The starting design is a 122-residue nanobody that sits against helices and nearby loops of a GP-PDE domain-containing protein. All structures and binding effects described here come from computer modelling rather than measurement.

Target sequence: MTERIRHPYLDHPGPIAFAHRGGTANGLENTARQFRRAVEAGYRYIETDVHTTRDGRLVAFHDATLDRVTDGTGRIADLPWRDVARARVAGEEPVPLFEELLETFPEVRWNVDVKAEAALLPFLDLVGRTGSWDRICLGSFSEARVVRAQRLAGPRLATSYGTRGC

Starting nanobody: QVQLQESGGGLVQPGGSLRLSCAASGFTSNIQVMYWVRQAPGEGREWVSVIFEASGSTYYADSVKGRFTIARDNVKNTLYLLMDSLKSDDTAVYYCAAVEVDVDLDTATEHWGQGTQVTVSS

Predicted starting complex, target first:
Amino acid sequence: MTERIRHPYLDHPGPIAFAHRGGTANGLENTARQFRRAVEAGYRYIETDVHTTRDGRLVAFHDATLDRVTDGTGRIADLPWRDVARARVAGEEPVPLFEELLETFPEVRWNVDVKAEAALLPFLDLVGRTGSWDRICLGSFSEARVVRAQRLAGPRLATSYGTRGC
Amino acid sequence: QVQLQESGGGLVQPGGSLRLSCAASGFTSNIQVMYWVRQAPGEGREWVSVIFEASGSTYYADSVKGRFTIARDNVKNTLYLLMDSLKSDDTAVYYCAAVEVDVDLDTATEHWGQGTQVTVSS
């Protein structure tokens, strides 16, 4: 039998199951609290979403605007990080920087939905600077965005098209 | 009118060096990344190197790492690829590309040059 070489993202002895946004209970999606709960429940693969602030900081957040799940308002891409940092998800939890999530949860492999064109390049640069290629699968509903990511990052980047699949 | 124009290609012996230039004109400050790809005869385009504008970070394909250097001159709006220790496998048309992002429209546009031929004779 010839052994197949898999992308390191998939090289995990446990079950491959995803915690979507770390869990959405009580409106606390995409927060460090929910990600920690997912890890404590045994998940090692977590799905999240990223946007970039006006000043180029990547945050874990699903919507383009703060309004639905936080006490803040406005479009993340139009706000500096310091304004996004004041918002609280469900009035309780800060919006996390994705860079800090990579550091805080070193055991986690992320399926990351890049939600905007403005976030793609800062995301790829962050993964490169942190050396996190083995822990990242980039997802998007935009085939063009996935192809561009593959072209810019080469074979080190695991990718999926659509909501699921790495 | 966005234009990229490559230059500096030519015929070189194995072990030789070349410097490719890519002059950019008609750009706004929305260019976030510039990069090089190459295409050998009968093959698809192969990513070579990238420079990210915001961080200045550079990355290289394994096939060229340690031999090629990407650099950007922001005053001249020119991207460079310094190629050392050239091998016959490096023979290709080299293309410069740039990605322009419009945050308000949530769009990305890729701009491409016409290419410059590099031939490494054996």
């Amino acid at each position: 039998m010839t052994e197949r070489i898999r992308h390191p993202y998939l090289d995990h002895p446990g079950p491959i199951a995803f915690a979507h946004r770390g869990g959405t209970a009580n409106g606390l999606e995409n927060t460090a609290r929910q990600f920690r709960r997912a890890v404590e429940a045994g998940y090692r693969y977590i799905e999240t979403d990223v946007h970039t602030t006006r000043d180029g900081r990547l945050v874990a957040f699903h919507d383009a605007t703060l309004d639905r799940v936080t006490d803040g308002t406005g479009r993340i891409a139009d706000l500096p990080w310091r304004d996004v940092a004041r918002a609280r998800v469900a009035g309780e939890e800060p919006v996390p920087l994705f860079e800090e999530l990579l550091e805080t949860f070193p055991e986690v492999r992320w399926n990351v939905d890049v939600k905007a064109e403005a976030a793609l390049l800062p995301f790829l640069d962050l993964v490169g600077r942190t050396g996190s290629w083995d822990r990242i699968c980039l997802g998007s509903f935009s085939e063009a965005r996935v192809v561009r990511a593959q072209r810019l990052a080469g074979p080190r980047l695991a990718t999926s098209y659509g909501t699921r699949g790495c | 009118q966005v234009q990229l124009q490559e230059s500096g290609g030519g015929l070189v012996q194995p072990g030789g060096s070349l410097r490719l230039s890519c002059a950019a004109s008609g750009f706004t400050s929305n260019i976030q990344v510039m990069y090089w790809v190459r295409q050998a005869p009968g093959e698809g385009r192969e990513w070579v190197s990238v420079i990210f504008e915001a961080s200045g970070s550079t990355y290289y394909a394994d096939s060229v790492k340690g031999r090629f250097t990407i650099a950007r001159d922001n005053v001249k709006n020119t991207l460079y690829l310094l190629m050392d220790s050239l091998k016959s496998d490096d023979t290709a048309v080299y293309y410069c590309a740039a990605v322009e992002v419009d945050v308000d429209l949530d769009t990305a546009t890729e701009h491409w040059g016409q290419g410059t031929q590099v031939t490494v004779s054996s």

Residues are numbered sequentially along each chain, not by an antibody scheme. The binder's first recognition loop, CDR1, rests on target Leu121, Arg151 and Leu152. CDR2 gathers around target Asp125, while CDR3 runs past target Arg75, Glu117 and Ala118 to Arg148 and Arg151. Each mutant is made from, and compared with, the best design so far, called the parent sequence.

The first mutant changes valine 101 to histidine in CDR3, where the valine lies against target Glu117 and Ala118. The bottom line is far poorer predicted binding. No reliable bound structure emerges, perhaps because the larger, more polar ring fits badly against this helix.

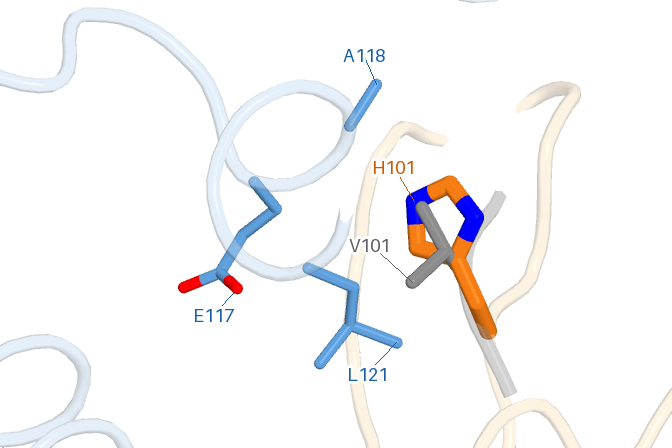
Valine 101 to histidine beside target Glu117, Ala118 and Leu121, with the old side chain gray, the new one orange and target residues blue. Only one of the repeated predictions is pictured each time, with dashes for its possible hydrogen bonds; the description keeps to bonds found in a majority of the models.

Changing valine 99 to aspartate puts a charge where CDR3 touches target Leu121 and Arg148. The modelled complex holds together about as tightly as the parent's, and valine stays. Asp99 forms a salt bridge with target Arg148 but leaves Leu121. Binder Glu110 loses its own bridge to that arginine, while binder Asp106 gains one to target Arg145, so gains and losses plausibly cancel.

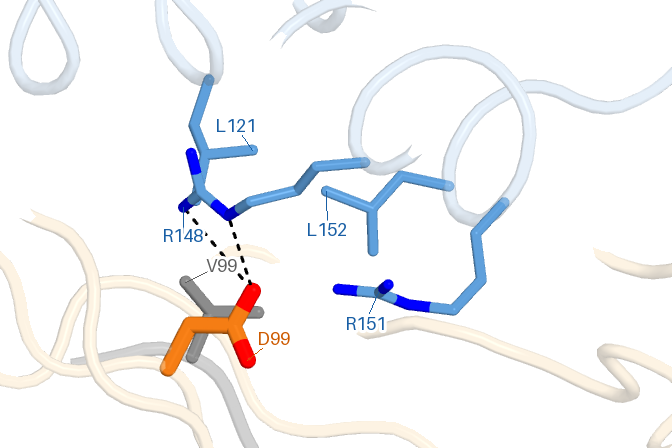
Valine 99 to aspartate among target Leu121, Arg148, Arg151 and Leu152.

The swap of aspartate 106 to leucine replaces a CDR3 residue that touches target Ala116 and hydrogen-bonds to the backbone of Glu117. This mutant is expected to bind far less tightly than the parent sequence. Its placement is uncertain, and a likely cause is that leucine's side chain cannot make that hydrogen bond.

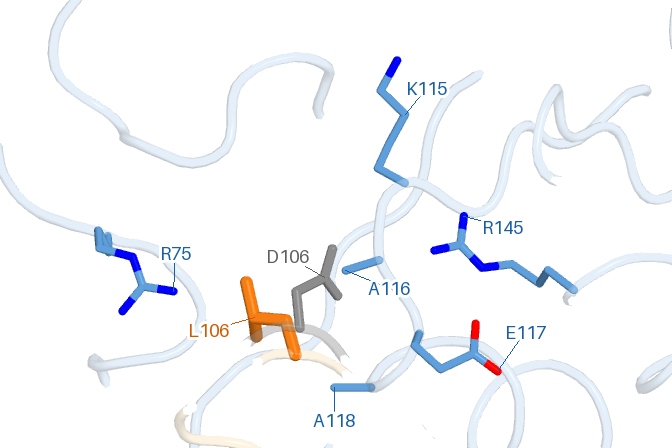
Aspartate 106 to leucine near target Ala116, Glu117 and Ala118.

A double mutant combines serine 55 to histidine with valine 101 to tyrosine. The CDR2 serine hydrogen-bonds to target Asp125, and the valine meets target Glu117 and Ala118. Predicted affinity falls sharply relative to the parent, leaving no dependable complex to inspect. Either ring could crowd a site that held a small residue.

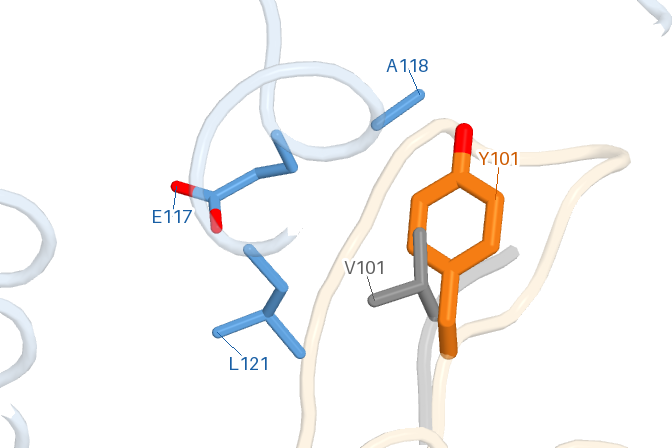
Valine 101 to tyrosine beside target Glu117, Ala118 and Leu121.

Another pairs phenylalanine 52 to histidine with threonine 107 to asparagine. The CDR2 phenylalanine lies across target Leu121, Leu124 and Asp125, whereas the CDR3 threonine only grazes target Glu117. In short, the prediction is much worse. The binder has no well-defined position, and lost hydrophobic packing is a reasonable suspect, although the swaps cannot be separated.

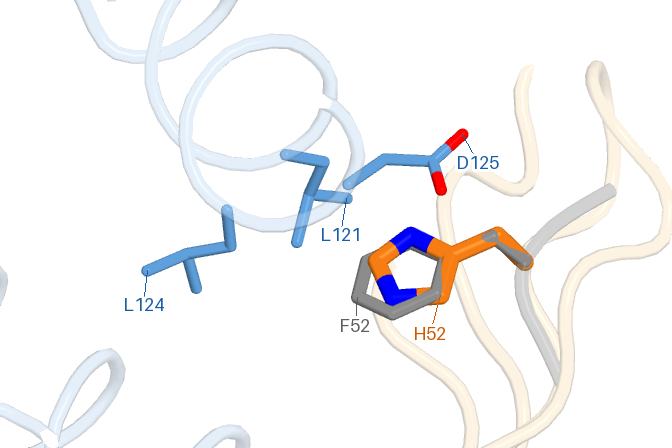
Phenylalanine 52 to histidine, overlaid on the parent's pose, with target Leu121, Leu124 and Asp125.

Valine 101 to tyrosine is next made alone, again at the contact with target Glu117 and Ala118. The computed effect is a large reduction in binding, with no trustworthy docking. This swap is therefore damaging even with binder Ser55 intact. Together with the histidine result, it suggests that position 101 has little room for a ring.

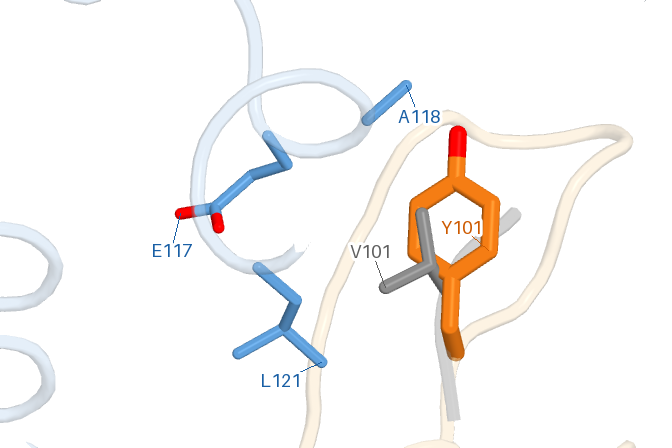
The single swap of valine 101 to tyrosine, with target Glu117, Ala118 and Leu121.

Aspartate 106 to histidine revisits the residue that meets target Ala116 and the Glu117 backbone. The upshot is much poorer predicted binding, and the contacts cannot be assigned. Polarity alone seems insufficient here, perhaps because a compact carboxylate is especially suited to accepting hydrogen bonds from backbone amides at the start of a helix.

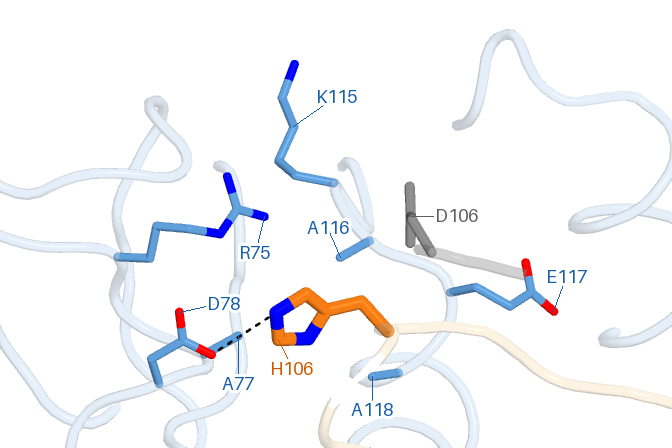
Aspartate 106 to histidine near target Arg75, Ala116, Glu117 and Ala118.

Serine 57 to glycine is combined with aspartate 106 to leucine. The original side chains hydrogen-bond to target Asp125 and the Glu117 backbone, respectively. The complex is predicted to be far weaker than the parent's and has no settled geometry. Leucine 106 is already damaging alone, so little can be learned about the glycine.

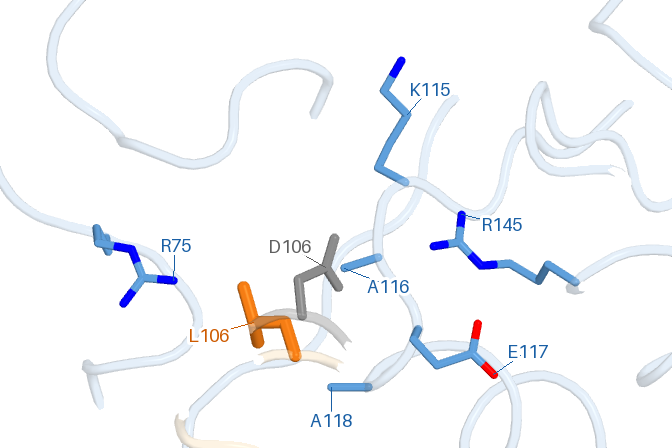
Aspartate 106 to leucine with target Ala116, Glu117, Ala118 and Arg145.

Phenylalanine 52 to arginine replaces the ring covering target Leu121, Leu124 and Asp125. By the calculation, this mutant should bind far less tightly than the parent sequence. No convincing arrangement is found. Arginine could in principle pair with the aspartate, but placing a charge over two leucines probably costs more.

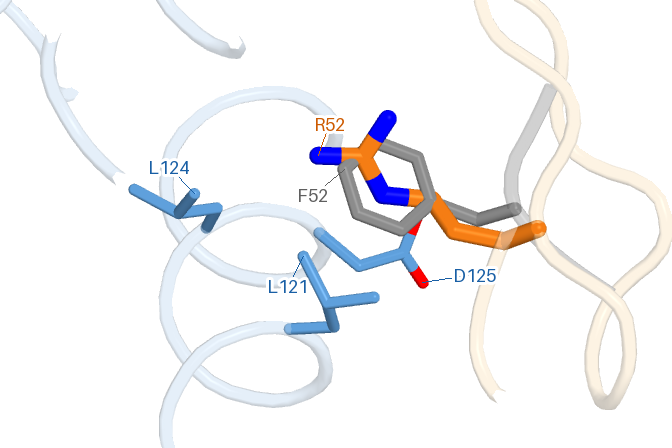
Phenylalanine 52 to arginine beside target Leu121, Leu124 and Asp125.

Phenylalanine 52 to tyrosine comes with glutamate 110 to leucine. The ring covers the same leucine patch, while the CDR3 glutamate forms salt bridges with target Arg148 and Arg151. Computed affinity drops steeply, and the binding mode is unresolved. Removing the acid, burying a new hydroxyl, or both could be responsible.

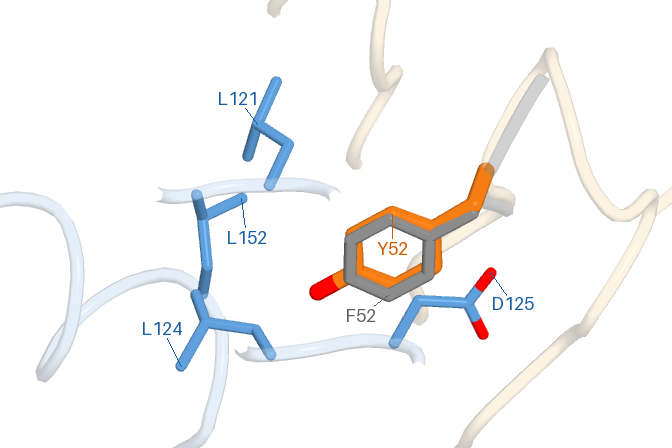
Phenylalanine 52 to tyrosine, overlaid on the parent's pose, with target Leu121, Leu124, Asp125 and Leu152.

Valine 33 to alanine is paired with threonine 107 to lysine. The CDR1 valine touches target Leu121 and Leu152, and the threonine brushes target Glu117. In a word, the prediction is better, and both swaps enter the parent sequence. Ala33 only skims target Leu121, as Lys107 does target Glu117. Elsewhere, binder Tyr59 gains a hydrogen bond to the backbone of target Asp125, and binder Asp106 a salt bridge to target Arg145. Alanine may let the binder settle differently, or lysine may complement the glutamate, but neither is tested alone.

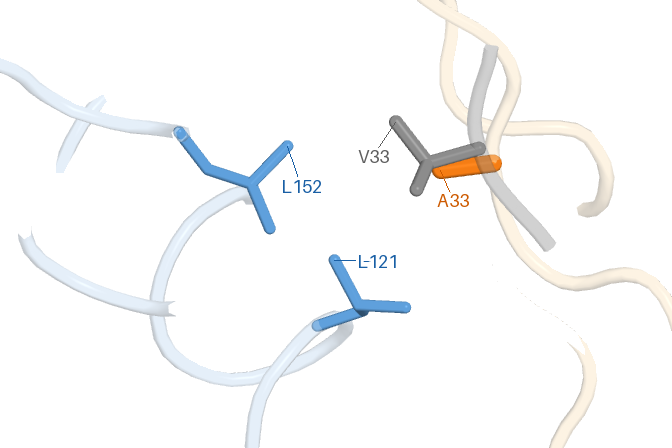
Valine 33 to alanine beside target Leu121 and Leu152.

Phenylalanine 52 to isoleucine puts a branched side chain in place of the ring on target Leu121, Leu124 and Asp125. The predicted effect on binding is roughly neutral, and phenylalanine is retained. Of those contacts, Ile52 keeps only Asp125, and the binder also loses a hydrogen bond to target Arg129 and a salt bridge to Arg148. The contacts do not explain this tolerance, though remaining nonpolar may help.

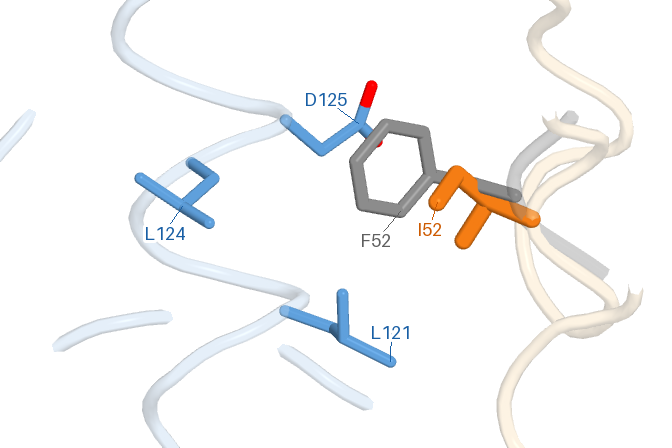
Phenylalanine 52 to isoleucine with target Leu121, Leu124 and Asp125.

Glutamate 110 to aspartate shortens the acid that pairs with target Arg148 and Arg151. The net result is improved predicted binding, and the swap is kept. Asp110 preserves both salt bridges, the backbone of binder Ala108 gains a hydrogen bond to target Arg148, and binder Asp106 now presses against target Glu117. The shorter side chain may draw CDR3 closer without sacrificing charge pairing.

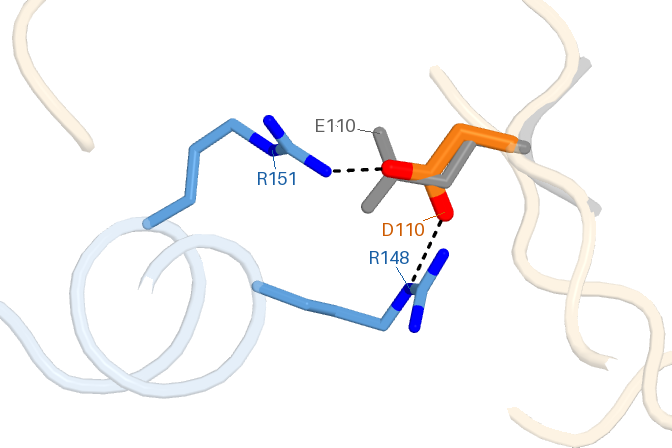
Glutamate 110 to aspartate facing target Arg148 and Arg151.

Aspartate 104 to alanine removes a CDR3 charge that, in the current parent, lies near the similarly negative target Asp78. The modelled complex is about as tight as before, so aspartate remains. Ala104 makes only glancing contact with target Arg75. Any relief from repulsion may be offset by lost attraction to that arginine.

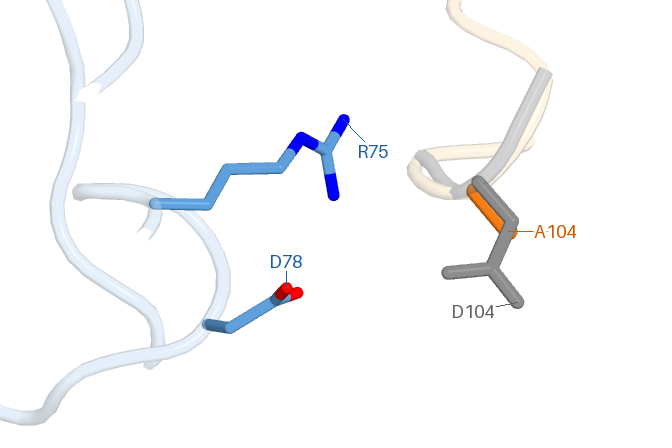
Aspartate 104 to alanine near target Arg75 and Asp78.

Glutamate 53 to phenylalanine alters a CDR2 residue with no consistent target contact. This mutant is expected to bind more tightly than the parent sequence, which it replaces. Phe53 also makes no lasting contact. Binder Asp106 gains a hydrogen bond to the backbone of target Ala118, while binder Ala108 loses its bond to target Arg148. This exchange does not clearly explain the gain, which may arise indirectly through loop shape or overall charge.

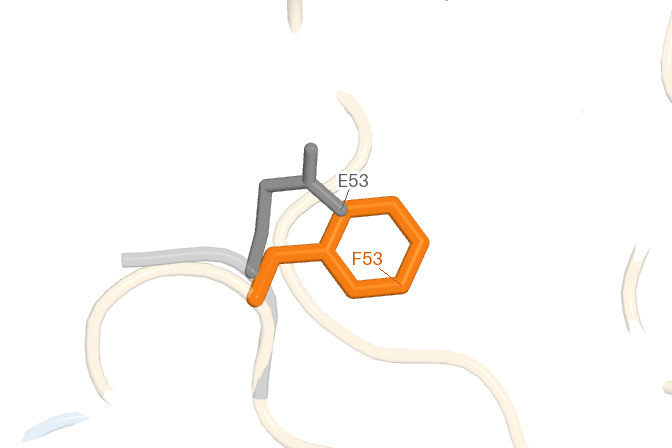
Glutamate 53 to phenylalanine, with no target residue near enough to be drawn.

Tyrosine 35 to lysine is combined with serine 55 to glutamate. The CDR1 tyrosine leans on target Arg151 and Leu152, and the serine hydrogen-bonds to target Asp125. Predicted affinity decreases greatly, and no credible complex results. Each swap puts a charge near a like charge on the target, so repulsion at either site could contribute.

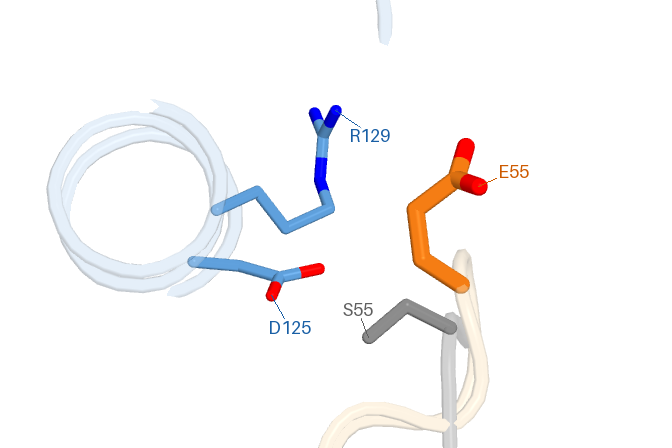
Serine 55 to glutamate near target Asp125 and Arg129.

Serine 57 to asparagine changes another CDR2 hydrogen-bond partner of target Asp125. Put simply, the computed binding is better, and asparagine joins the parent sequence. Asn57 keeps the hydrogen bond and also nestles against the aspartate, suggesting that the larger amide fills space the serine leaves open.

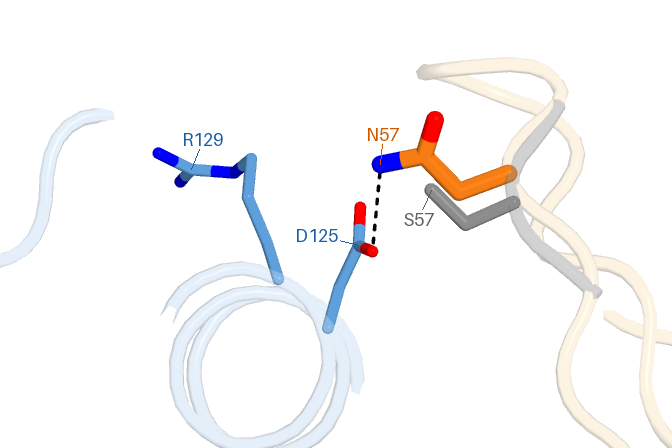
Serine 57 to asparagine near target Asp125 and Arg129.

Tyrosine 59 to lysine replaces a CDR2 ring that lies along target Asp125, Gly128 and Arg129, with hydrogen bonds to the Asp125 side chain and the backbones of Asp125 and Arg129. The predicted effect is a large reduction in binding, so tyrosine stays. Lys59 scarcely reaches target Gly128 and Trp133. Binder Trp47 shifts from target Ala153 and Gly154 to Arg151, and binder Val99 loses target Leu152. A flexible positive chain apparently cannot replace the flat ring and its hydroxyl, even near an acid.

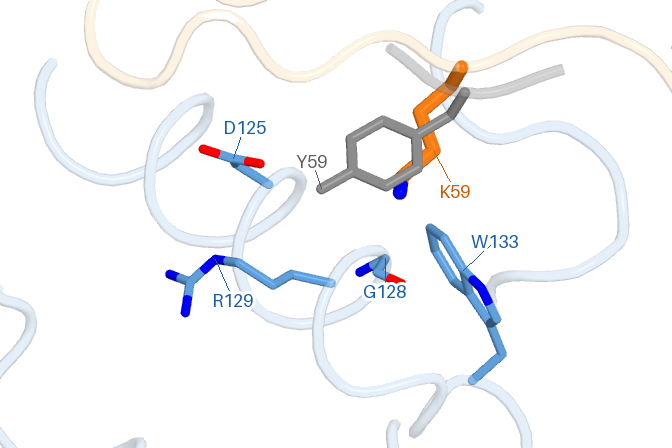
Tyrosine 59 to lysine among target Asp125, Gly128, Arg129 and Trp133.

The best design of the series carries valine 33 to alanine, glutamate 53 to phenylalanine, serine 57 to asparagine, threonine 107 to lysine and glutamate 110 to aspartate. It is predicted to bind far better than the starting design, and its interface is modelled with confidence.

Final nanobody: QVQLQESGGGLVQPGGSLRLSCAASGFTSNIQAMYWVRQAPGEGREWVSVIFFASGNTYYADSVKGRFTIARDNVKNTLYLLMDSLKSDDTAVYYCAAVEVDVDLDKATDHWGQGTQVTVSS

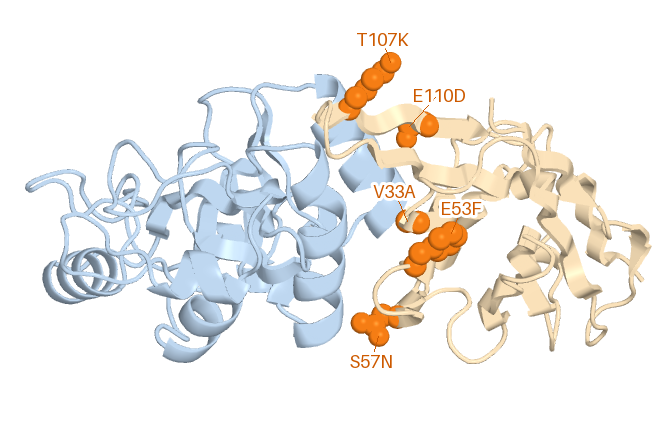
The whole final complex, with the target pale blue, the binder pale orange and side chains that differ from the start as orange spheres.

For this target, the predictions favor a nonpolar core bordered by well-placed polar groups. Binder position 52, facing target Leu121 and Leu124, suits phenylalanine and tolerates isoleucine. Target Asp125 is best served by neutral hydrogen-bond donors, here binder Ser55, Asn57 and Tyr59, with the tyrosine ring also covering the helix. Binder Tyr35, Trp47 and Val99 surround target Leu152. In CDR3, the favored residues are a compact valine at 101 against target Ala118, an aspartate at 106 for the backbone of target Glu117 and Ala118, and a short acid at 110, which in the final model pairs with target Arg148. Binder Ala33 and Lys107 are supported only as a pair, and Phe53 appears to help indirectly.

The predictions argue against rings at binder position 101, leucine or histidine at 106, arginine at 52 and lysine at 59. A nearby opposite charge on the target is not reason enough to give up a side chain that already fits.